# Substitutions in a minibinder against a TlpA family disulfide reductase

The target, a TlpA family protein disulfide reductase from Acidobacteriota: MPLRINDPMPALDGATTWFNGSLLDTLENTSGKPTLVYFWAVSCGICKDKMPQLAEMKKKYAPLGLQTVAVHMPRYEADTDLETVNRAIMENNIDDVCAVDSLHKVKDAFQNEQGWVPVYFLFDAEGKLKTRAAGEFGLNVLQTALDKMFPVQAAQAQT

The starting binder, 67 residues long: QRKYSSSNGDYTLEEMIGFLKMNIEYLKELAEDEDGPPFTDEQLAYALKTIKEQKEVIKDIKEMLAQ

Structure prediction before any mutation:
């Protein structure tokens, strides 16, 4: 069953390793705040190609309280190498807390059963899902949801 | 030359249709969600454009698969 709009944010505690923070840091920082959780893999070219556009979106909304959590979801055995994951985090300027989901427990909790990357889950400050978007065109859907969530800033950013 | 192929082997054409359909469905659900402010006229226009563009990609992929 895929997550539905207004479903609660699933657990992140299935992650095997963490970069740029910890599970506890993540739970503290996301509590009561709008949160973007996105899935990527080192083997995913589209994921990496979209990182600059995602970074610009984060710059726009992070001052308004948007928290962002990266989830590395391996698609191949080679994707599980932690040195490779850490290098890709640095090379793609991922400064988000990054859960490493080598056992696919976070993937399964988020009901990403197709194993798509990139996939983006946006939750409001009450932890309710407001959108899920995937693939090469997913950031356009995410942009729409962010503009609805932060309408005053969206209008001011255009002026 | 196909307009939409899986980049670096990330998706099949059938998988691309799948995530485009999901994107459209969640965007429609977002537009209907009464928990929060409604879309402004500009936001609604952008959402409709996004839906139209992703439906066009689906149509193009289906034509490619029918070849």
């Amino acid at each position: 069953m895929p997550l539905r709009i207004n479903d609660p944010m699933p657990a992140l505690d299935g992650a095997t390793t963490w970069f740029n923070g910890s599970l506890l840091d993540t739970l503290e920082n996301t509590s009561g705040k709008p949160t973007l959780v996105y899935f990527w893999a080192v083997s995913c070219g589209i994921c990496k190609d979209k990182m600059p556009q995602l970074a610009e979106m984060k710059k726009k909304y992070a001052p308004l309280g948007l928290q962002t959590v990266a989830v590395h979801m391996p698609r191949y055995e080679a994707d599980t190498d932690l040195e490779t994951v850490n290098r890709a985090i640095m090379e793609n300027n991922i400064d988000d807390v990054c859960a490493v989901d080598s056992l696919h427990k976070v993937k399964d909790a988020f009901q990403n059963e197709q194993g798509w990357v990139p996939v983006y889950f946006l939750f409001d400050a009450e932890g309710k899902l407001k959108t899920r978007a995937a693939g090469e065109f997913g950031l356009n859907v995410l942009q729409t949801a962010l503009d609805k969530m932060f309408p005053v800033q969206a209008a001011q950013a255009q002026t | 030359q196909r307009k939409y192929s899986s980049s670096n082997g990330d998706y099949t054409l059938e998988e691309m249709i799948g995530f485009l359909k999901m994107n459209i469905e969640y965007l429609k659900e977002l537009a209907e969600d009464e928990d929060g402010p409604p879309f402004t006229d500009e936001q609604l226009a952008y959402a409709l454009k996004t839906i139209k563009e992703q439906k066009e990609v689906i149509k193009d992929i289906k034509e490619m698969l029918a070849q």

The binder's first helix lies across a largely nonpolar surface formed by target W116, the R132–A134 strand, F137 and the helix carrying V141, T144 and A145. The following binder loop meets target K128, K130 and K148, and the second helix runs back toward target F137.

All structures and outcomes here come from computational prediction rather than experiment. Each mutant is compared with the parent, the best design up to that point.

## 1. L20I

Binder L20, in the first helix, rests against target F137. If L20I is applied, predicted binding goes down. Isoleucine still reaches F137, but binder M22 loses target R132 and A133, suggesting that branching close to the backbone shifts how the helix sits.

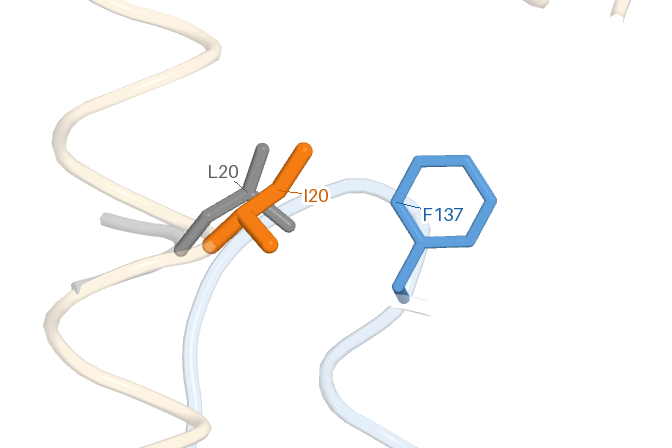
L20I beside target F137, with the old side chain gray, the new one orange and the target blue. Each close-up shows one of several predicted models, with close polar atoms joined by dashes; some don't hold up in repeat predictions, and the text doesn't count them.

## 2. L30K and Q43Y

Binder L30 nestles against target T144, A145 and K148, while Q43, in the second helix, hydrogen-bonds to the backbone of target D147. If L30K and Q43Y are introduced, the predicted verdict is severe impairment. The binder can no longer be placed reliably. Burying a charge near target lysines is a plausible cause, though the tyrosine may contribute.

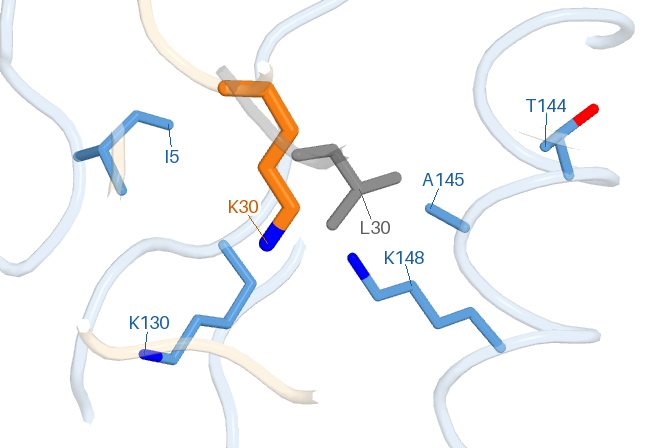
L30K with target I5, K130, T144, A145 and K148.

## 3. D33A

Binder D33, in the connecting loop, touches target I5 and forms a salt bridge with target K130. For D33A, the computed call is unfavorable. Alanine keeps neither contact, and the lost charge pairing probably explains the cost.

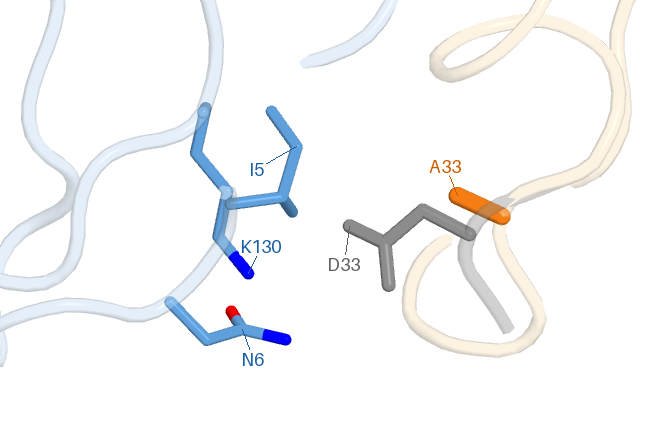
D33A with target I5, N6 and K130.

## 4. F39M

In the same loop, binder F39 leans on target T144 and K148. Consider F39M, which is predicted to improve binding and becomes the parent. Methionine keeps only the K148 contact, while binder D35 gains a backbone hydrogen bond to target K130. A flexible side chain may let the loop settle better.

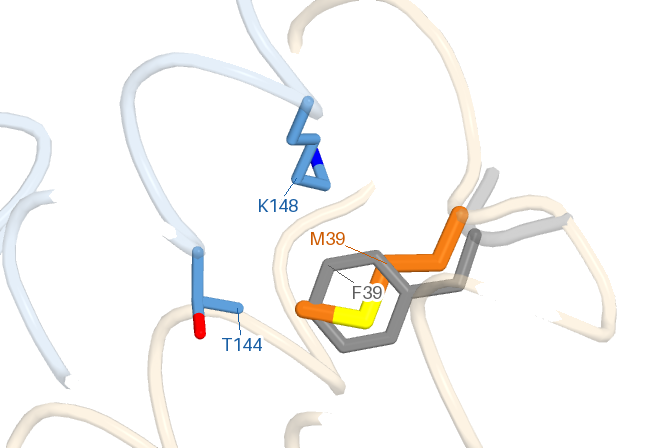
F39M with target T144 and K148.

## 5. L27F and P37D

Binder L27 sits against target V141 and T144; loop residue P37 touches target P151 and hydrogen-bonds through its backbone to target K148. If L27F and P37D are applied, predicted binding falls sharply. No dependable bound arrangement emerges. The ring may crowd the target helix, or losing proline may loosen the loop, but the pair cannot separate these effects.

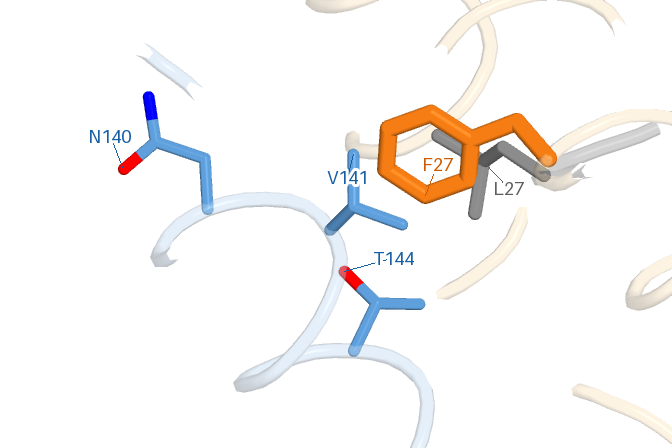
L27F with target N140, V141 and T144.

## 6. M39S

The parent's M39 lies against target K148. If M39S is introduced, the modelled verdict is impairment. Serine hydrogen-bonds to K148, but binder D33, D35 and P37 lose backbone hydrogen bonds to the target. Nonpolar bulk here seems to help position the loop.

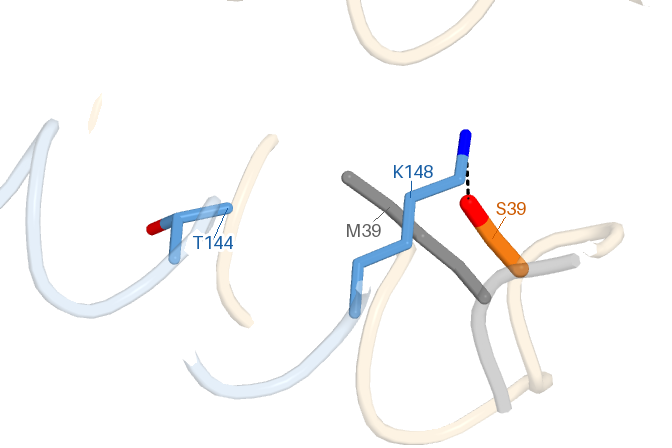
M39S with target T144 and K148.

## 7. E15Q

Binder E15, early in the first helix, only grazes target W116. For E15Q, the computed call is neutral, and the parent stays. Glutamine is equally peripheral, so the charge appears to matter little.

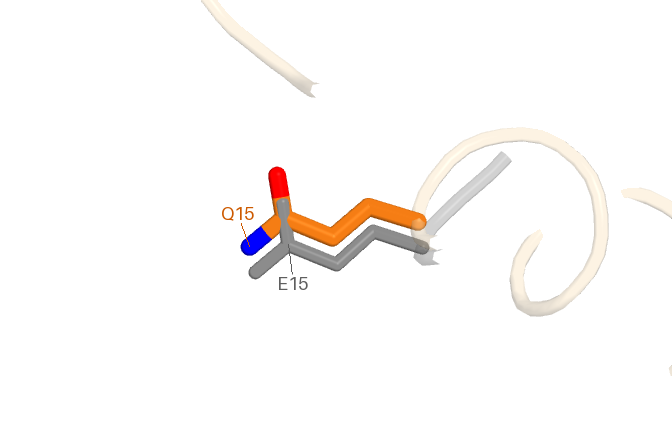
E15Q, with no target residue near enough to draw.

## 8. Y26M

Binder Y26, in the first helix, lies along target R132 and hydrogen-bonds to the backbone of target L3. Consider Y26M, which is expected to strengthen binding and is carried forward. Methionine keeps R132 and gives up the hydrogen bond, while binder L30 gains target T131. Removing the rigid ring perhaps lets the helix fit the target strand better.

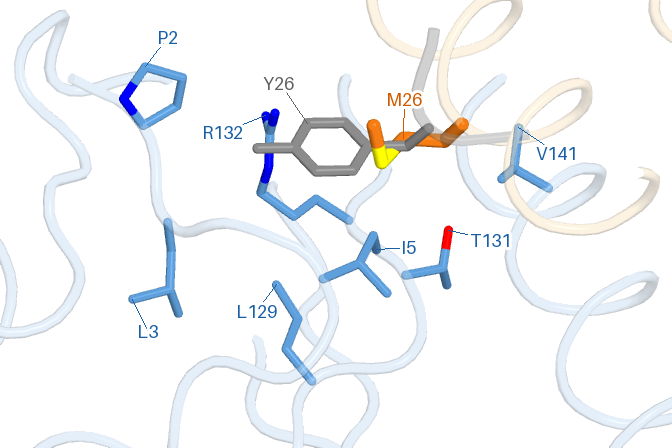
Y26M with target neighbors including L3, I5, T131 and R132.

## 9. K3H

Binder K3, in the N-terminal loop, makes no lasting target contact. If K3H is applied, predicted binding stays flat, and the substitution is not kept. Histidine finds no partner either, which probably explains the indifference.

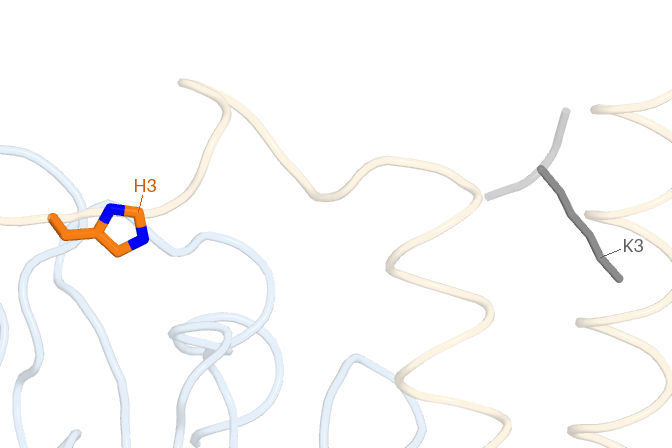
K3H, with the old binder overlaid on the new pose and no target residue near enough to draw.

## 10. L27P

Binder L27 meets target V141 and T144 from within the first helix. With L27P introduced, the predicted verdict is a large impairment. Proline retains only V141, and binder Q54 loses its hydrogen bond to the backbone of target F137. Lacking an amide hydrogen, proline likely distorts the helix as well as covering less surface.

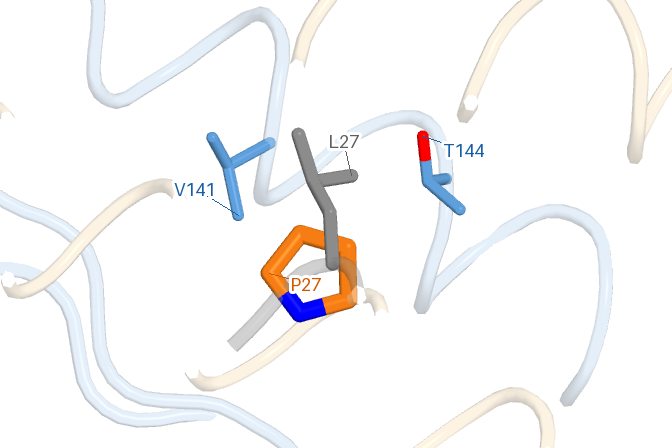
L27P with target V141 and T144.

## 11. L20F

The parent's L20 still contacts target F137. When L20F is evaluated, the computed call is unfavorable. The new ring touches F137, but binder Q54 loses its hydrogen bond to that residue's backbone. Taken with L20I, this suggests that shape matters here beyond hydrophobicity.

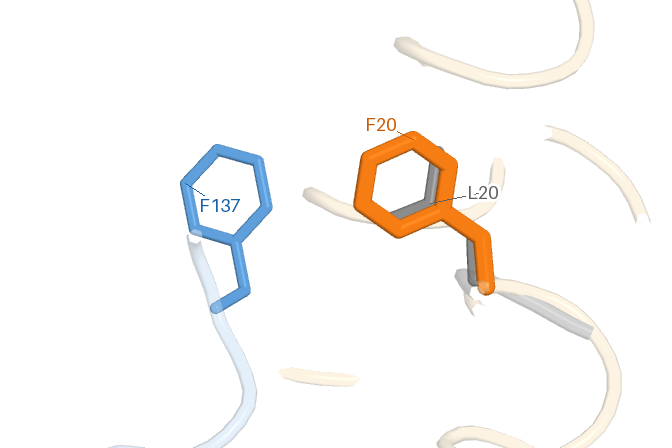
L20F with target F137.

## 12. N23I

Binder N23, midway along the first helix, hydrogen-bonds to the backbone of target A134 and touches target V141. Consider N23I, which is predicted to weaken binding greatly. The binder's placement becomes uncertain. Isoleucine's side chain cannot hydrogen-bond, so it probably removes an anchor and leaves a target backbone group unsatisfied.

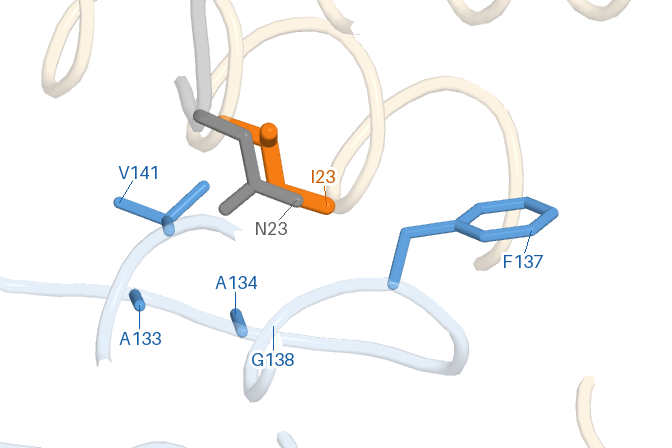
N23I with target A133, A134, F137, G138 and V141.

## 13. D10Y and Y46T

Binder D10, in the N-terminal loop, forms a salt bridge with target R75, while Y46, in the second helix, brushes target N140, Q143 and T144. If D10Y and Y46T are applied, modelled binding declines. Y10 scarcely reaches R75 and T46 has no stable contact, although binder Y4 gains target P74, R75 and Y76. Either the lost charge or the lost ring could be responsible.

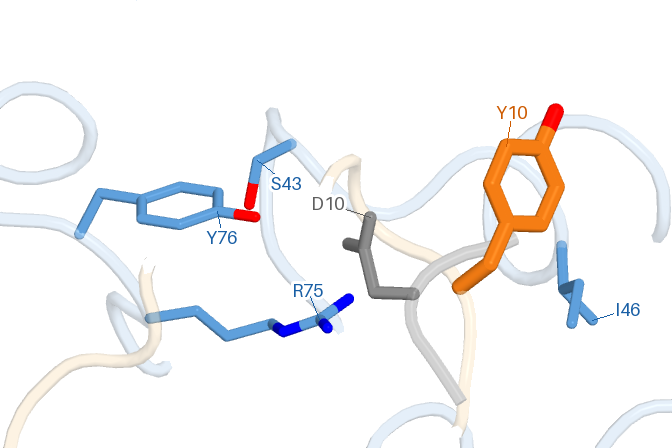
D10Y with target S43, I46, R75 and Y76.

## 14. L20H and A47Q

Binder L20 covers target F137, and A47, in the second helix, just reaches target T144. If L20H and A47Q are introduced, the expected result is severe impairment. Both new residues keep those contacts, but binder Q54 loses its hydrogen bond to F137 and binder V57 loses contact with it. Histidine may be too polar, or glutamine too large; neither is tested alone.

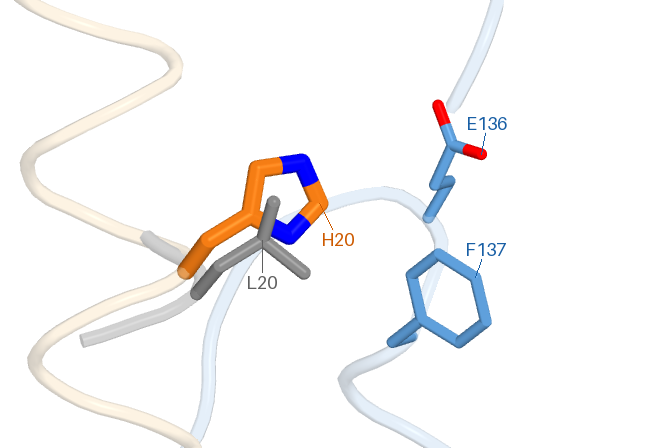
L20H with target E136 and F137.

## 15. L30F

In this parent, L30, late in the first helix, contacts target T131 and A145. For L30F, the computed call is strongly unfavorable. Phenylalanine touches both, but binder D33 loses its salt bridge to target K130, and binder M39 leaves target K148. The extra bulk probably displaces the adjoining loop.

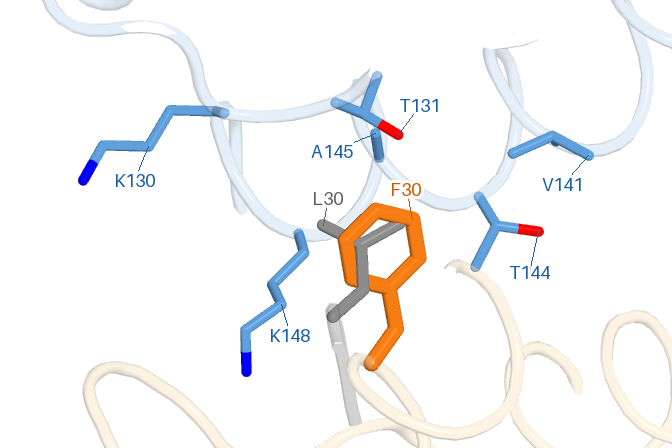
L30F with target neighbors including K130, T131, A145 and K148.

## 16. F19M and Q43T

Binder F19, in the first helix, rests on target W116, A134 and G135, while Q43 hydrogen-bonds to the backbone of target D147. Consider F19M with Q43T, a pair that improves predicted binding and is kept. M19 retains W116 and A134, and T43 lies against D147 without the hydrogen bond. Binder Y4 and Y11 gain target Y76 and W116, respectively. The N-terminal loop may be fitting more closely, but neither substitution can take sole credit.

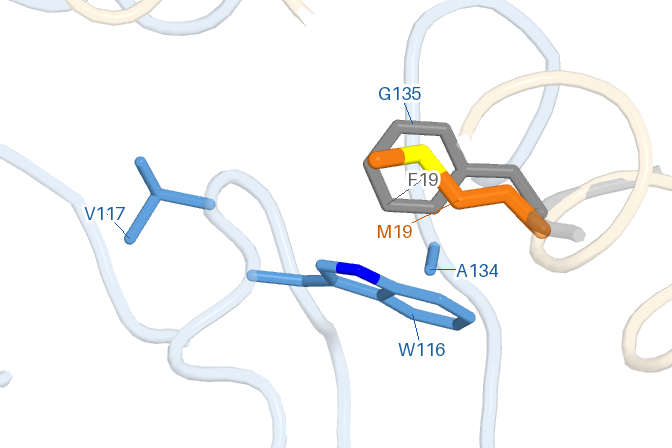
F19M with target W116, V117, A134 and G135.

## What the target favors

The best design carries F19M, Y26M, F39M and Q43T, and is predicted to bind far better than the start: QRKYSSSNGDYTLEEMIGMLKMNIEMLKELAEDEDGPPMTDETLAYALKTIKEQKEVIKDIKEMLAQ

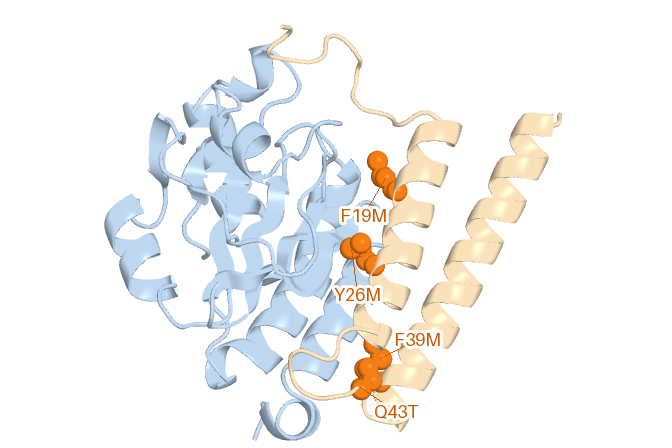
The final complex, with the target pale blue, the binder pale orange and the side chains changed by F19M, Y26M, F39M and Q43T as orange spheres.

The predictions favor an interface built on the binder's first helix: leucine at 20 against target F137, asparagine at 23 bonding to the backbone of target A134, and leucines at 27 and 30 against the target helix. They also favor methionine over the original aromatic residues at binder positions 26 and 39, and at 19 when paired with threonine at 43.

In the connecting loop, they favor an acidic residue at 33 facing target K130 and nonpolar bulk at 39 beside target K148. Several poorer mutants lose the hydrogen bond from binder Q54 to target F137, so it looks worth preserving. Binder positions 3 and 15 tolerate the one substitution tried at each.

The predictions argue against proline at 27, phenylalanine at 20 or 30, isoleucine at 20, serine at 39, and removing the polar groups at 23 or 33. Charged or polar replacements for the leucines at 20 and 30 also look risky, though that evidence comes only from double mutants.